Interviewer: What surface of the beta-lactams repressor does this minibinder cover?

The target sequence is: MKISKLPEAELKVMRYICEANKVLTSRELVAAMEEKYEWNESTTFTVLKRLERREFLSTEKIGKLTHYNILVKEKKYLRFETKEFLKNIHKNSISSLMSALHGEDDEVDEDKLSELEEYFKNLK

The starting binder is: SMSTASAISATSSFLLAIYALAAKKVAEDEDDDPEEDQEFLDELADYAADAVRLMRDFVYAKRQ

Co-folded model of the target and the binder:
């Protein structure tokens, strides 16, 4: 299962569900999102459908009610975001960032950079 | 405007802080799978090492 970064609306719903730490019904979620964020029912269902499509939640109908199960727990999402943040520093290209900066690089201690690189490599 | 040296120092300090915080959070969670936790920390260390290498390579290229 591949985790993707959540838009703000979807993150709000997932935080609520993870904090509740129990299986919630659509009725409970509609009521909660209306109370907390003044969302109408249509907005809440749209966000829940997106979360199901992203495989953050699964649905199960028990009796007449739809129940939402957590597939991506808070810790797993936070680990994903931490890794993506570090990747984005790398992906945005250090050389592009450095090219946008002015000034001489004669004060840069390459030996300290080599030591730092070895530090991280040796943590494994 | 920010100098190259200052940007490298700030980025290096930030990478160290992020790894230290992640390691602290892993150590505080006693219910976790230790093997999965170590794999997570290893991935972060790999990304940090790559970021430092790219900064070093950029500086080296500018001096040629």
């Amino acid at each position: 299962m591949k985790i993707s970064k959540l838009p703000e609306a979807e993150l709000k719903v997932m935080r609520y569900i993870c904090e509740a730490n129990k299986v919630l019904t659509s009725r409970e979620l509609v009521a909660a999102m209306e109370e907390k964020y003044e969302w109408n029912e249509s907005t809440t269902f749209t966000v829940l459908k997106r979360l199901e499509r992203r495989e953050f939640l699964s649905t199960e109908k028990i009796g007449k009610l739809t129940h939402y199960n957590i597939l991506v727990k808070e810790k797993k999402y936070l680990r994903f975001e931490t890794k993506e943040f570090l990747k984005n520093i790398h992906k945005n290209s250090i050389s592009s960032l450095m090219s946008a900066l002015h000034g001489e690089d004669d004060e840069v201690d390459e030996d300290k950079l080599s030591e730092l690189e070895e530090y991280f490599k040796n943590l494994k | 405007s920010m100098s190259t040296a200052s940007a490298i120092s700030a980025t290096s300090s930030f990478l160290l802080a992020i790894y230290a915080l992640a390691a602290k959070k892993v150590a505080e969670d006693e219910d976790d799978d230790p093997e999965e936790d170590q794999e997570f920390l290893d991935e972060l260390a790999d990304y940090a090492a790559d970021a430092v290498r790219l900064m070093r390579d950029f500086v080296y290229a500018k001096r040629q």

Designer: Its two helices are modelled against the repressor's largely helical C-terminal region, where hydrophobic side chains lie among charged ones. All structures and outcomes here come from computational prediction of that interface, not from measurement.

Interviewer: What happens with binder alanine 5 to serine in helix 1, plus phenylalanine 40 to tyrosine in helix 2?

Designer: The starting binder cannot be placed reliably, so its contacts are unknown. Computed binding goes down, and the variant's placement is too uncertain to suggest why.

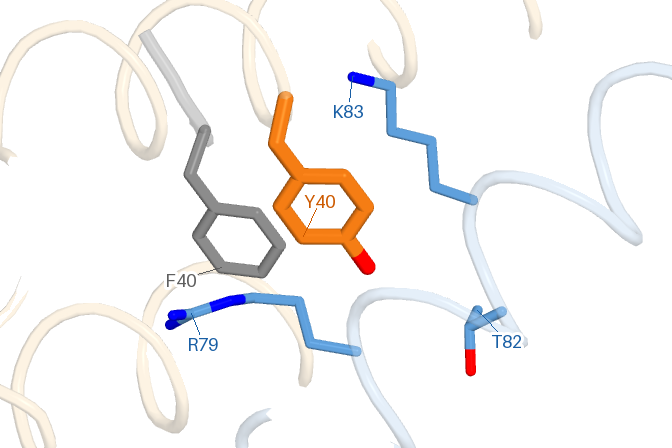
Phenylalanine 40 to tyrosine is shown with target Arg79, Thr82 and Lys83, the old side chain gray, the new orange and target residues blue. Dashes in these pictures mark polar contacts in a single prediction; the description keeps to bonds found in a majority of the models.

Interviewer: And arginine 53 to proline with phenylalanine 58 to tryptophan, both in helix 2?

Designer: Again the original contacts are unknown. Predicted affinity is lower, with placement still unresolved. Proline may disrupt the helix, though this trial cannot separate the substitutions.

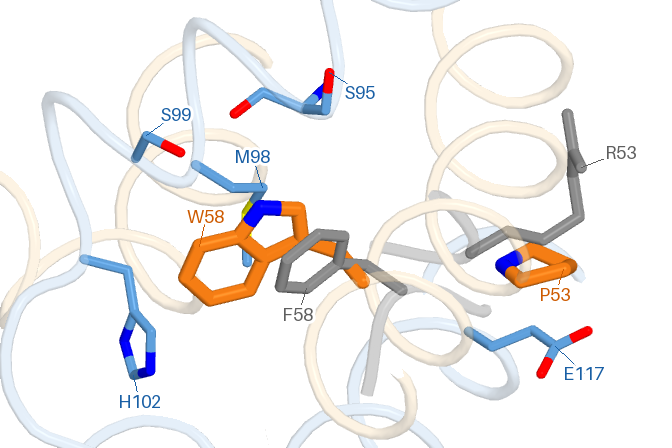
Arginine 53 to proline and phenylalanine 58 to tryptophan appear with target Met98 and Glu117.

Interviewer: What about aspartate 37 to glycine, in helix 2?

Designer: Asp37 has no known partner. Predicted affinity rises, making this the incumbent, the design on which further substitutions build. The binder now settles into place, with Gly37 grazing target Arg79. Removing the side chain may permit a closer approach.

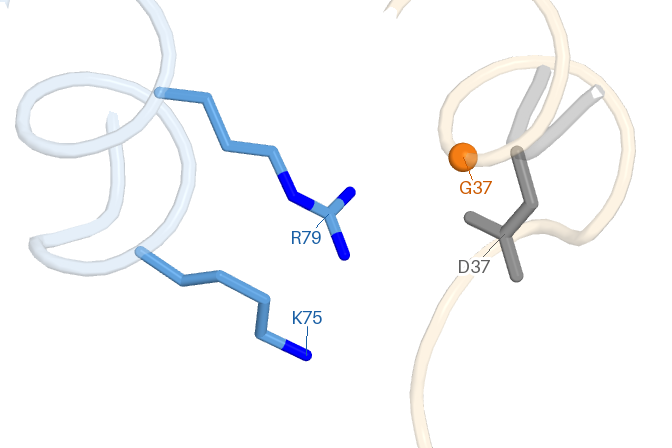
Aspartate 37 to glycine appears with target Lys75 and Arg79.

Interviewer: How about alanine 5 to lysine, with leucine 54 to isoleucine in helix 2?

Designer: Ala5 brushes target Asp106, Glu107 and Val108, while Leu54 rests against target His90. Computed binding goes down sharply, and placement becomes uncertain. Lysine might crowd that loop despite its complementary charge, or isoleucine might fit poorly.

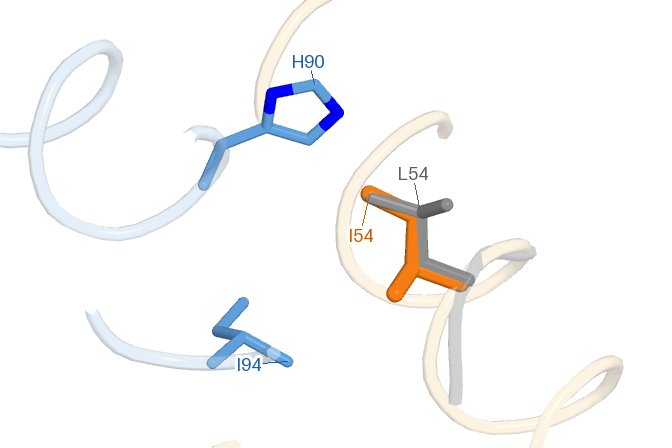
Leucine 54 to isoleucine appears with target His90 and Ile94.

Interviewer: In the binder's loop, what does aspartate 32 to glutamine do?

Designer: Asp32 forms a salt bridge with target Arg79. The substitution is predicted to diminish binding. No reliable arrangement emerges, plausibly because neutral glutamine cannot preserve the charge pairing.

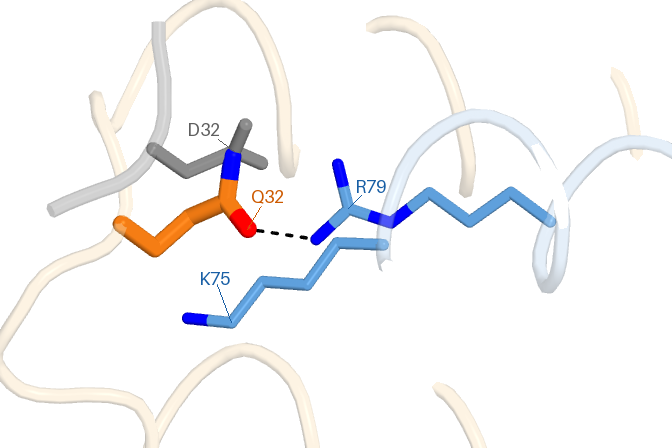
Aspartate 32 to glutamine appears with target Lys75 and Arg79.

Interviewer: And tyrosine 47 to isoleucine, midway along helix 2?

Designer: Tyr47 lies against target Lys87. Predicted affinity falls steeply, and the new contacts are unresolved. Isoleucine branches close to the backbone, which may be awkward at this spot.

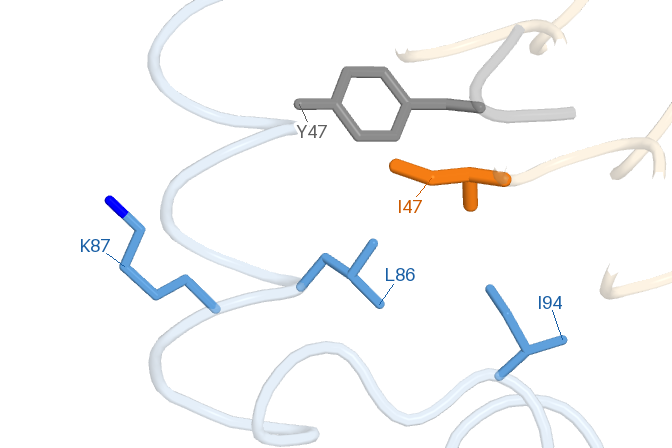
Tyrosine 47 to isoleucine appears with target Leu86, Lys87 and Ile94.

Interviewer: Suppose phenylalanine 40 to tyrosine returns, now with alanine 51 to isoleucine on the same helix?

Designer: Phe40 contacts target Arg79, Thr82 and Lys83, while Ala51 only just reaches target His90 and Ile94. The calculation favors the pair, and both join the incumbent. Tyr40 keeps Arg79 and Lys83, and Ile51 nestles against target Ile89 and His90, although binder Ile18 loses target Leu86. Fuller hydrophobic packing at 51 is a plausible reason, but neither substitution is tested alone.

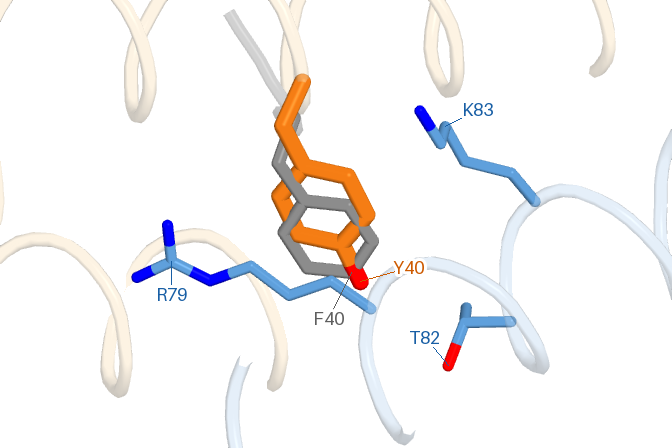
Phenylalanine 40 to tyrosine appears with target Arg79, Thr82 and Lys83.

Interviewer: What about alanine 45 to leucine, also in helix 2?

Designer: Ala45 sits against target Leu123. Predicted affinity is much lower, and the binder loses its defined placement. There is probably too little room for leucine.

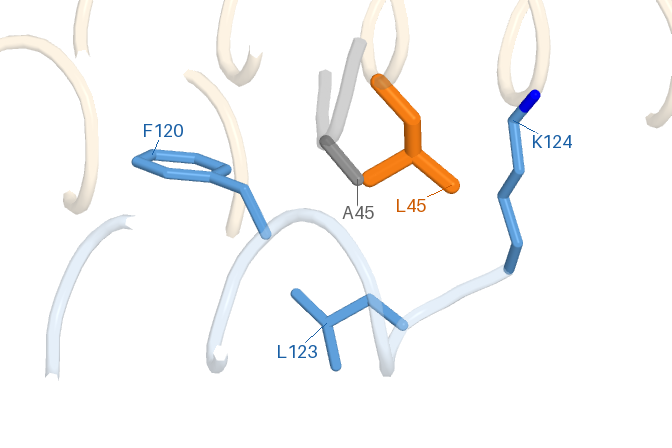
Alanine 45 to leucine appears with target Phe120, Leu123 and Lys124.

Interviewer: And aspartate 31 to glutamate, in the loop?

Designer: Asp31 makes glancing contact with target Lys75. The calculation strongly disfavors the substitution and cannot position the binder reliably. With the charge preserved, that faint contact does not explain so large an effect.

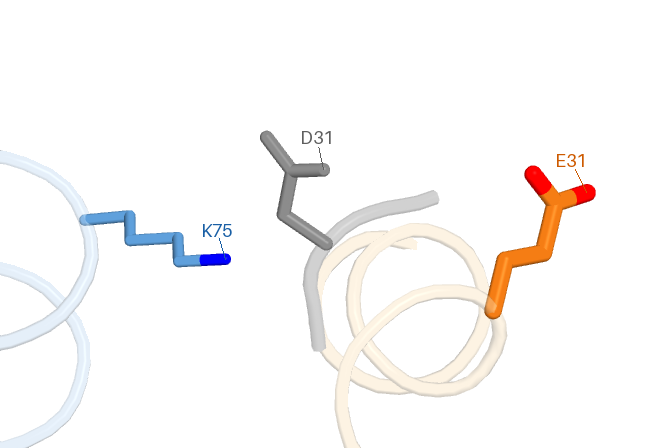
Aspartate 31 to glutamate, laid onto the earlier design's pose, appears with target Lys75.

Interviewer: How does tyrosine 40 to glutamate fare?

Designer: Tyr40 leans on target Arg79 and Lys83. Computed binding goes far down, leaving no dependable contacts. An acid looks suited to those basic residues, but their long carbon chains may need a broad ring to rest against.

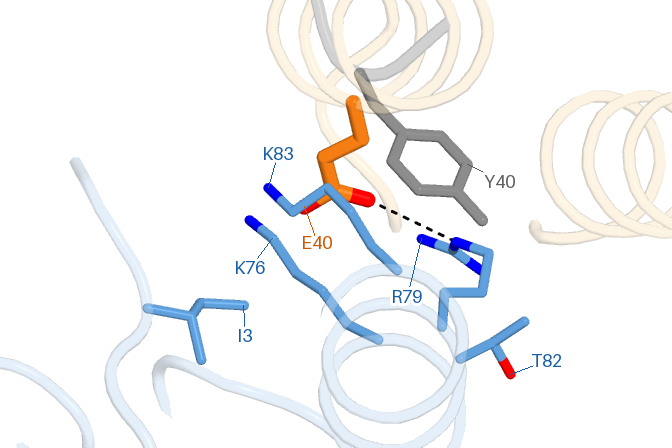
Tyrosine 40 to glutamate appears with target Lys76, Arg79, Thr82 and Lys83.

Interviewer: And tyrosine 40 to histidine, with lysine 62 to arginine near the end of helix 2?

Designer: Tyr40 has those same partners, and Lys62 touches target Asp105. The pair is predicted to diminish binding greatly, with placement uncertain. Histidine's smaller, more polar ring may pack less well, though Arg62 could contribute.

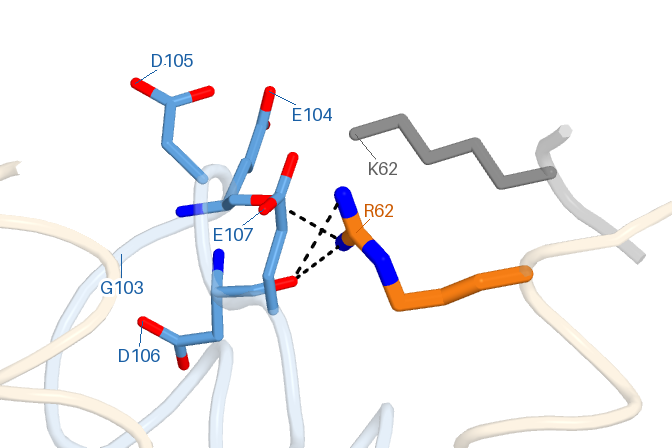
Lysine 62 to arginine appears with target Glu104, Asp105 and Asp106.

Interviewer: What does lysine 25 to glutamate do in helix 1?

Designer: Lys25 has no consistent target partner. Predicted affinity is higher, so Glu25 enters the incumbent. It touches target Lys75 and forms a salt bridge with Arg79, suggesting that the reversed charge complements this basic patch.

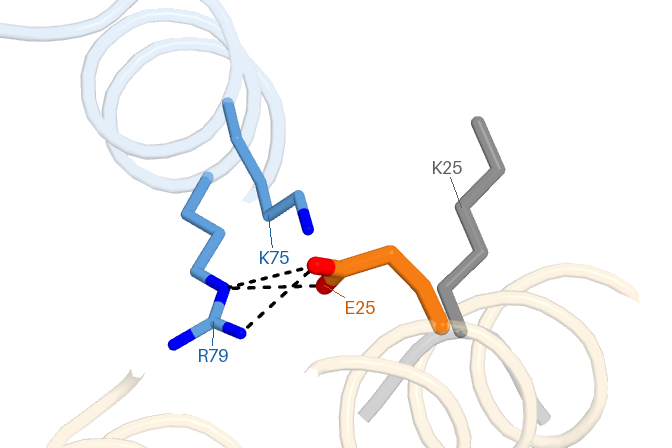
Lysine 25 to glutamate appears with target Lys75 and Arg79.

Interviewer: How about phenylalanine 58 to tyrosine with valine 59 to alanine, late in helix 2?

Designer: Phe58 meets target Met98, and Val59 meets target Val108 and Glu110. Computed binding is about level, so the incumbent stays. Tyr58 adds target Ser95, and Ala59 keeps both partners. Elsewhere, new hydrogen bonds to target Asp106 and Ser114 may offset losses, including binder Asp29's salt bridge to target Lys75.

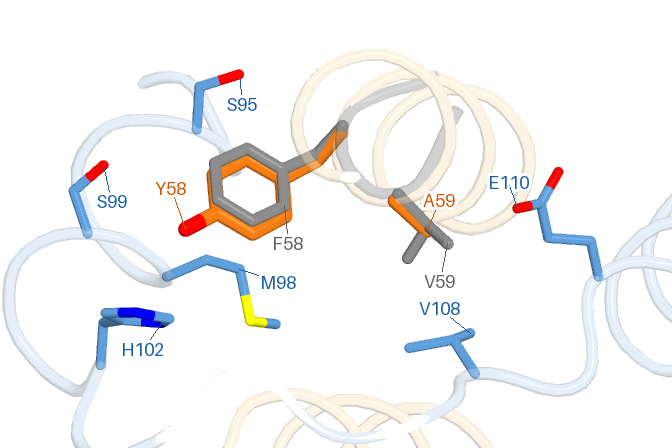
Phenylalanine 58 to tyrosine and valine 59 to alanine appear with target Ser95, Met98, Val108 and Glu110.

Interviewer: And tyrosine 47 to glutamate with arginine 56 to lysine, on that same helix?

Designer: Tyr47 now contacts target Leu86, Lys87 and His90. Arg56 touches target Leu113 and Ser114 and pairs with Glu117. Predicted affinity hardly moves, and neither substitution is kept. Both retain those partners, with Glu47 adding a hydrogen bond to His90 and Lys56 one to Ser114. Binder Asp50 loses its own bond to His90, perhaps cancelling any gain.

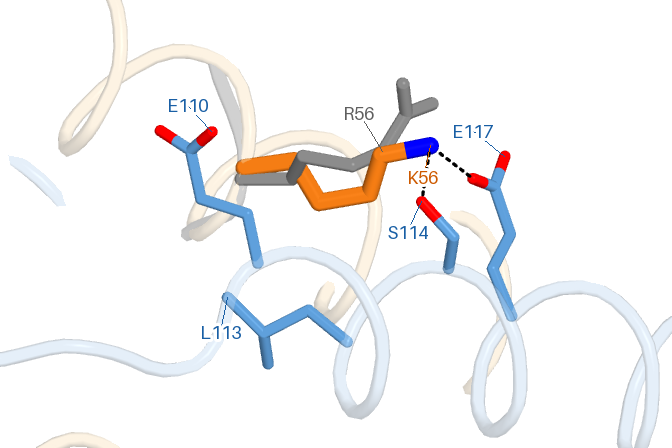
Arginine 56 to lysine appears with target Leu113, Ser114 and Glu117.

Interviewer: What about aspartate 50 to glycine with leucine 54 to glutamine, a helical turn apart?

Designer: Asp50 hydrogen-bonds to target His90, and Leu54 lies against target His90 and Ile94. Together the substitutions are predicted to boost binding, and both carry forward. Gly50 only skims His90, while Gln54 hydrogen-bonds to the backbone of His90 and Ile94 and touches target Ser93. Binder Arg53 gains a salt bridge to target Glu117, though it also nears the like-charged Lys121. The new polar contacts may account for the gain, but neither substitution can take sole credit.

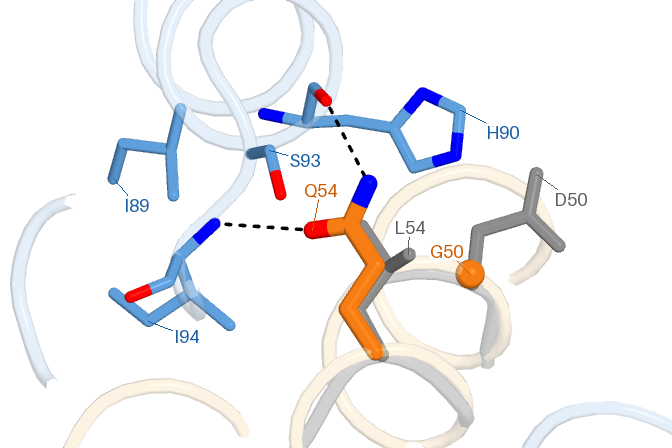
Aspartate 50 to glycine and leucine 54 to glutamine appear with target His90, Ser93 and Ile94.

Interviewer: How does alanine 45 to phenylalanine fare?

Designer: Ala45 still touches target Leu123. Predicted affinity falls sharply. The ring reaches target Phe120, Lys121, Leu123 and Lys124, but binder Leu16, Tyr19 and Asp42 lose target Leu116, Phe120 and Lys124, respectively. As with leucine, bulk seems the problem, here prying neighboring contacts apart.

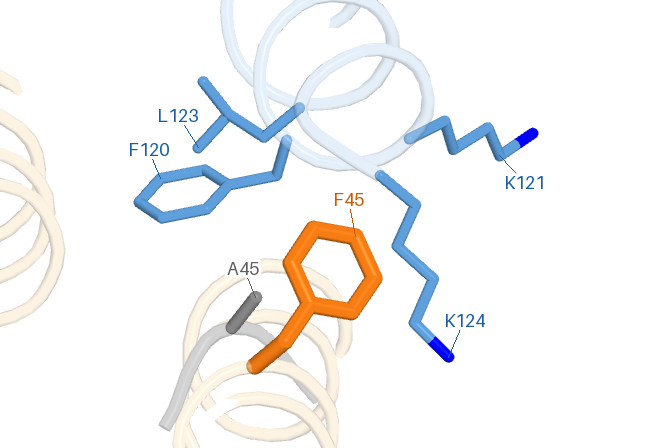
Alanine 45 to phenylalanine appears with target Phe120, Lys121, Leu123 and Lys124.

Interviewer: And tyrosine 47 to leucine?

Designer: Tyr47 spans target Leu86, Lys87 and His90. Computed binding is essentially unchanged, and the incumbent stands. Leu47 keeps Leu86 and Lys87, so the ring appears dispensable. Isoleucine's result may therefore reflect its shape, although that trial uses an earlier incumbent.

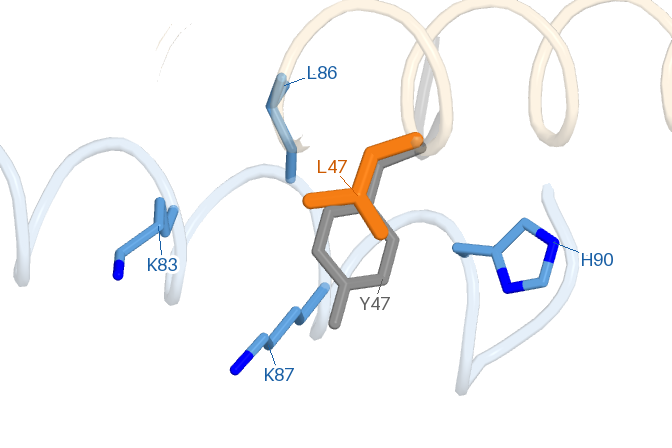
Tyrosine 47 to leucine appears with target Leu86, Lys87 and His90.

Interviewer: Which design ranks highest overall?

Designer: The incumbent carrying Glu25, Gly37, Tyr40, Gly50, Ile51 and Gln54. Its predicted affinity is far higher than the starting binder's, and its interface is confidently modelled.

Its sequence is: SMSTASAISATSSFLLAIYALAAKEVAEDEDDDPEEGQEYLDELADYAAGIVRQMRDFVYAKRQ

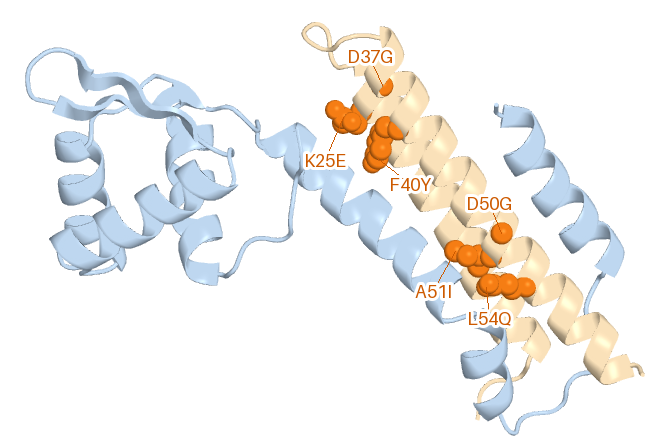
The final complex shows the target in pale blue and the binder in pale orange, with side chains that differ from the start as orange spheres.

Interviewer: So what does this target want from a binder?

Designer: The predictions favor a hydrophobic center. Binder Leu44 and Ile51 cover the target's Leu86 to Ile94 stretch, Ile8 and Phe58 meet target Met98, and Leu16, Tyr19 and Val52 gather around target Phe120. Complementary charges border it: acids at binder positions 25, 29 and 32 face target Arg79 and nearby lysines, while bases at 53 and 56 face target Glu117.

On the binder, they also favor glycine at 37, a large aromatic ring at 40, and backbone-bonding glutamine at 54 together with glycine at 50. They disfavor bulk at 45, isoleucine at 47, lengthening Asp31 and neutralizing Asp32.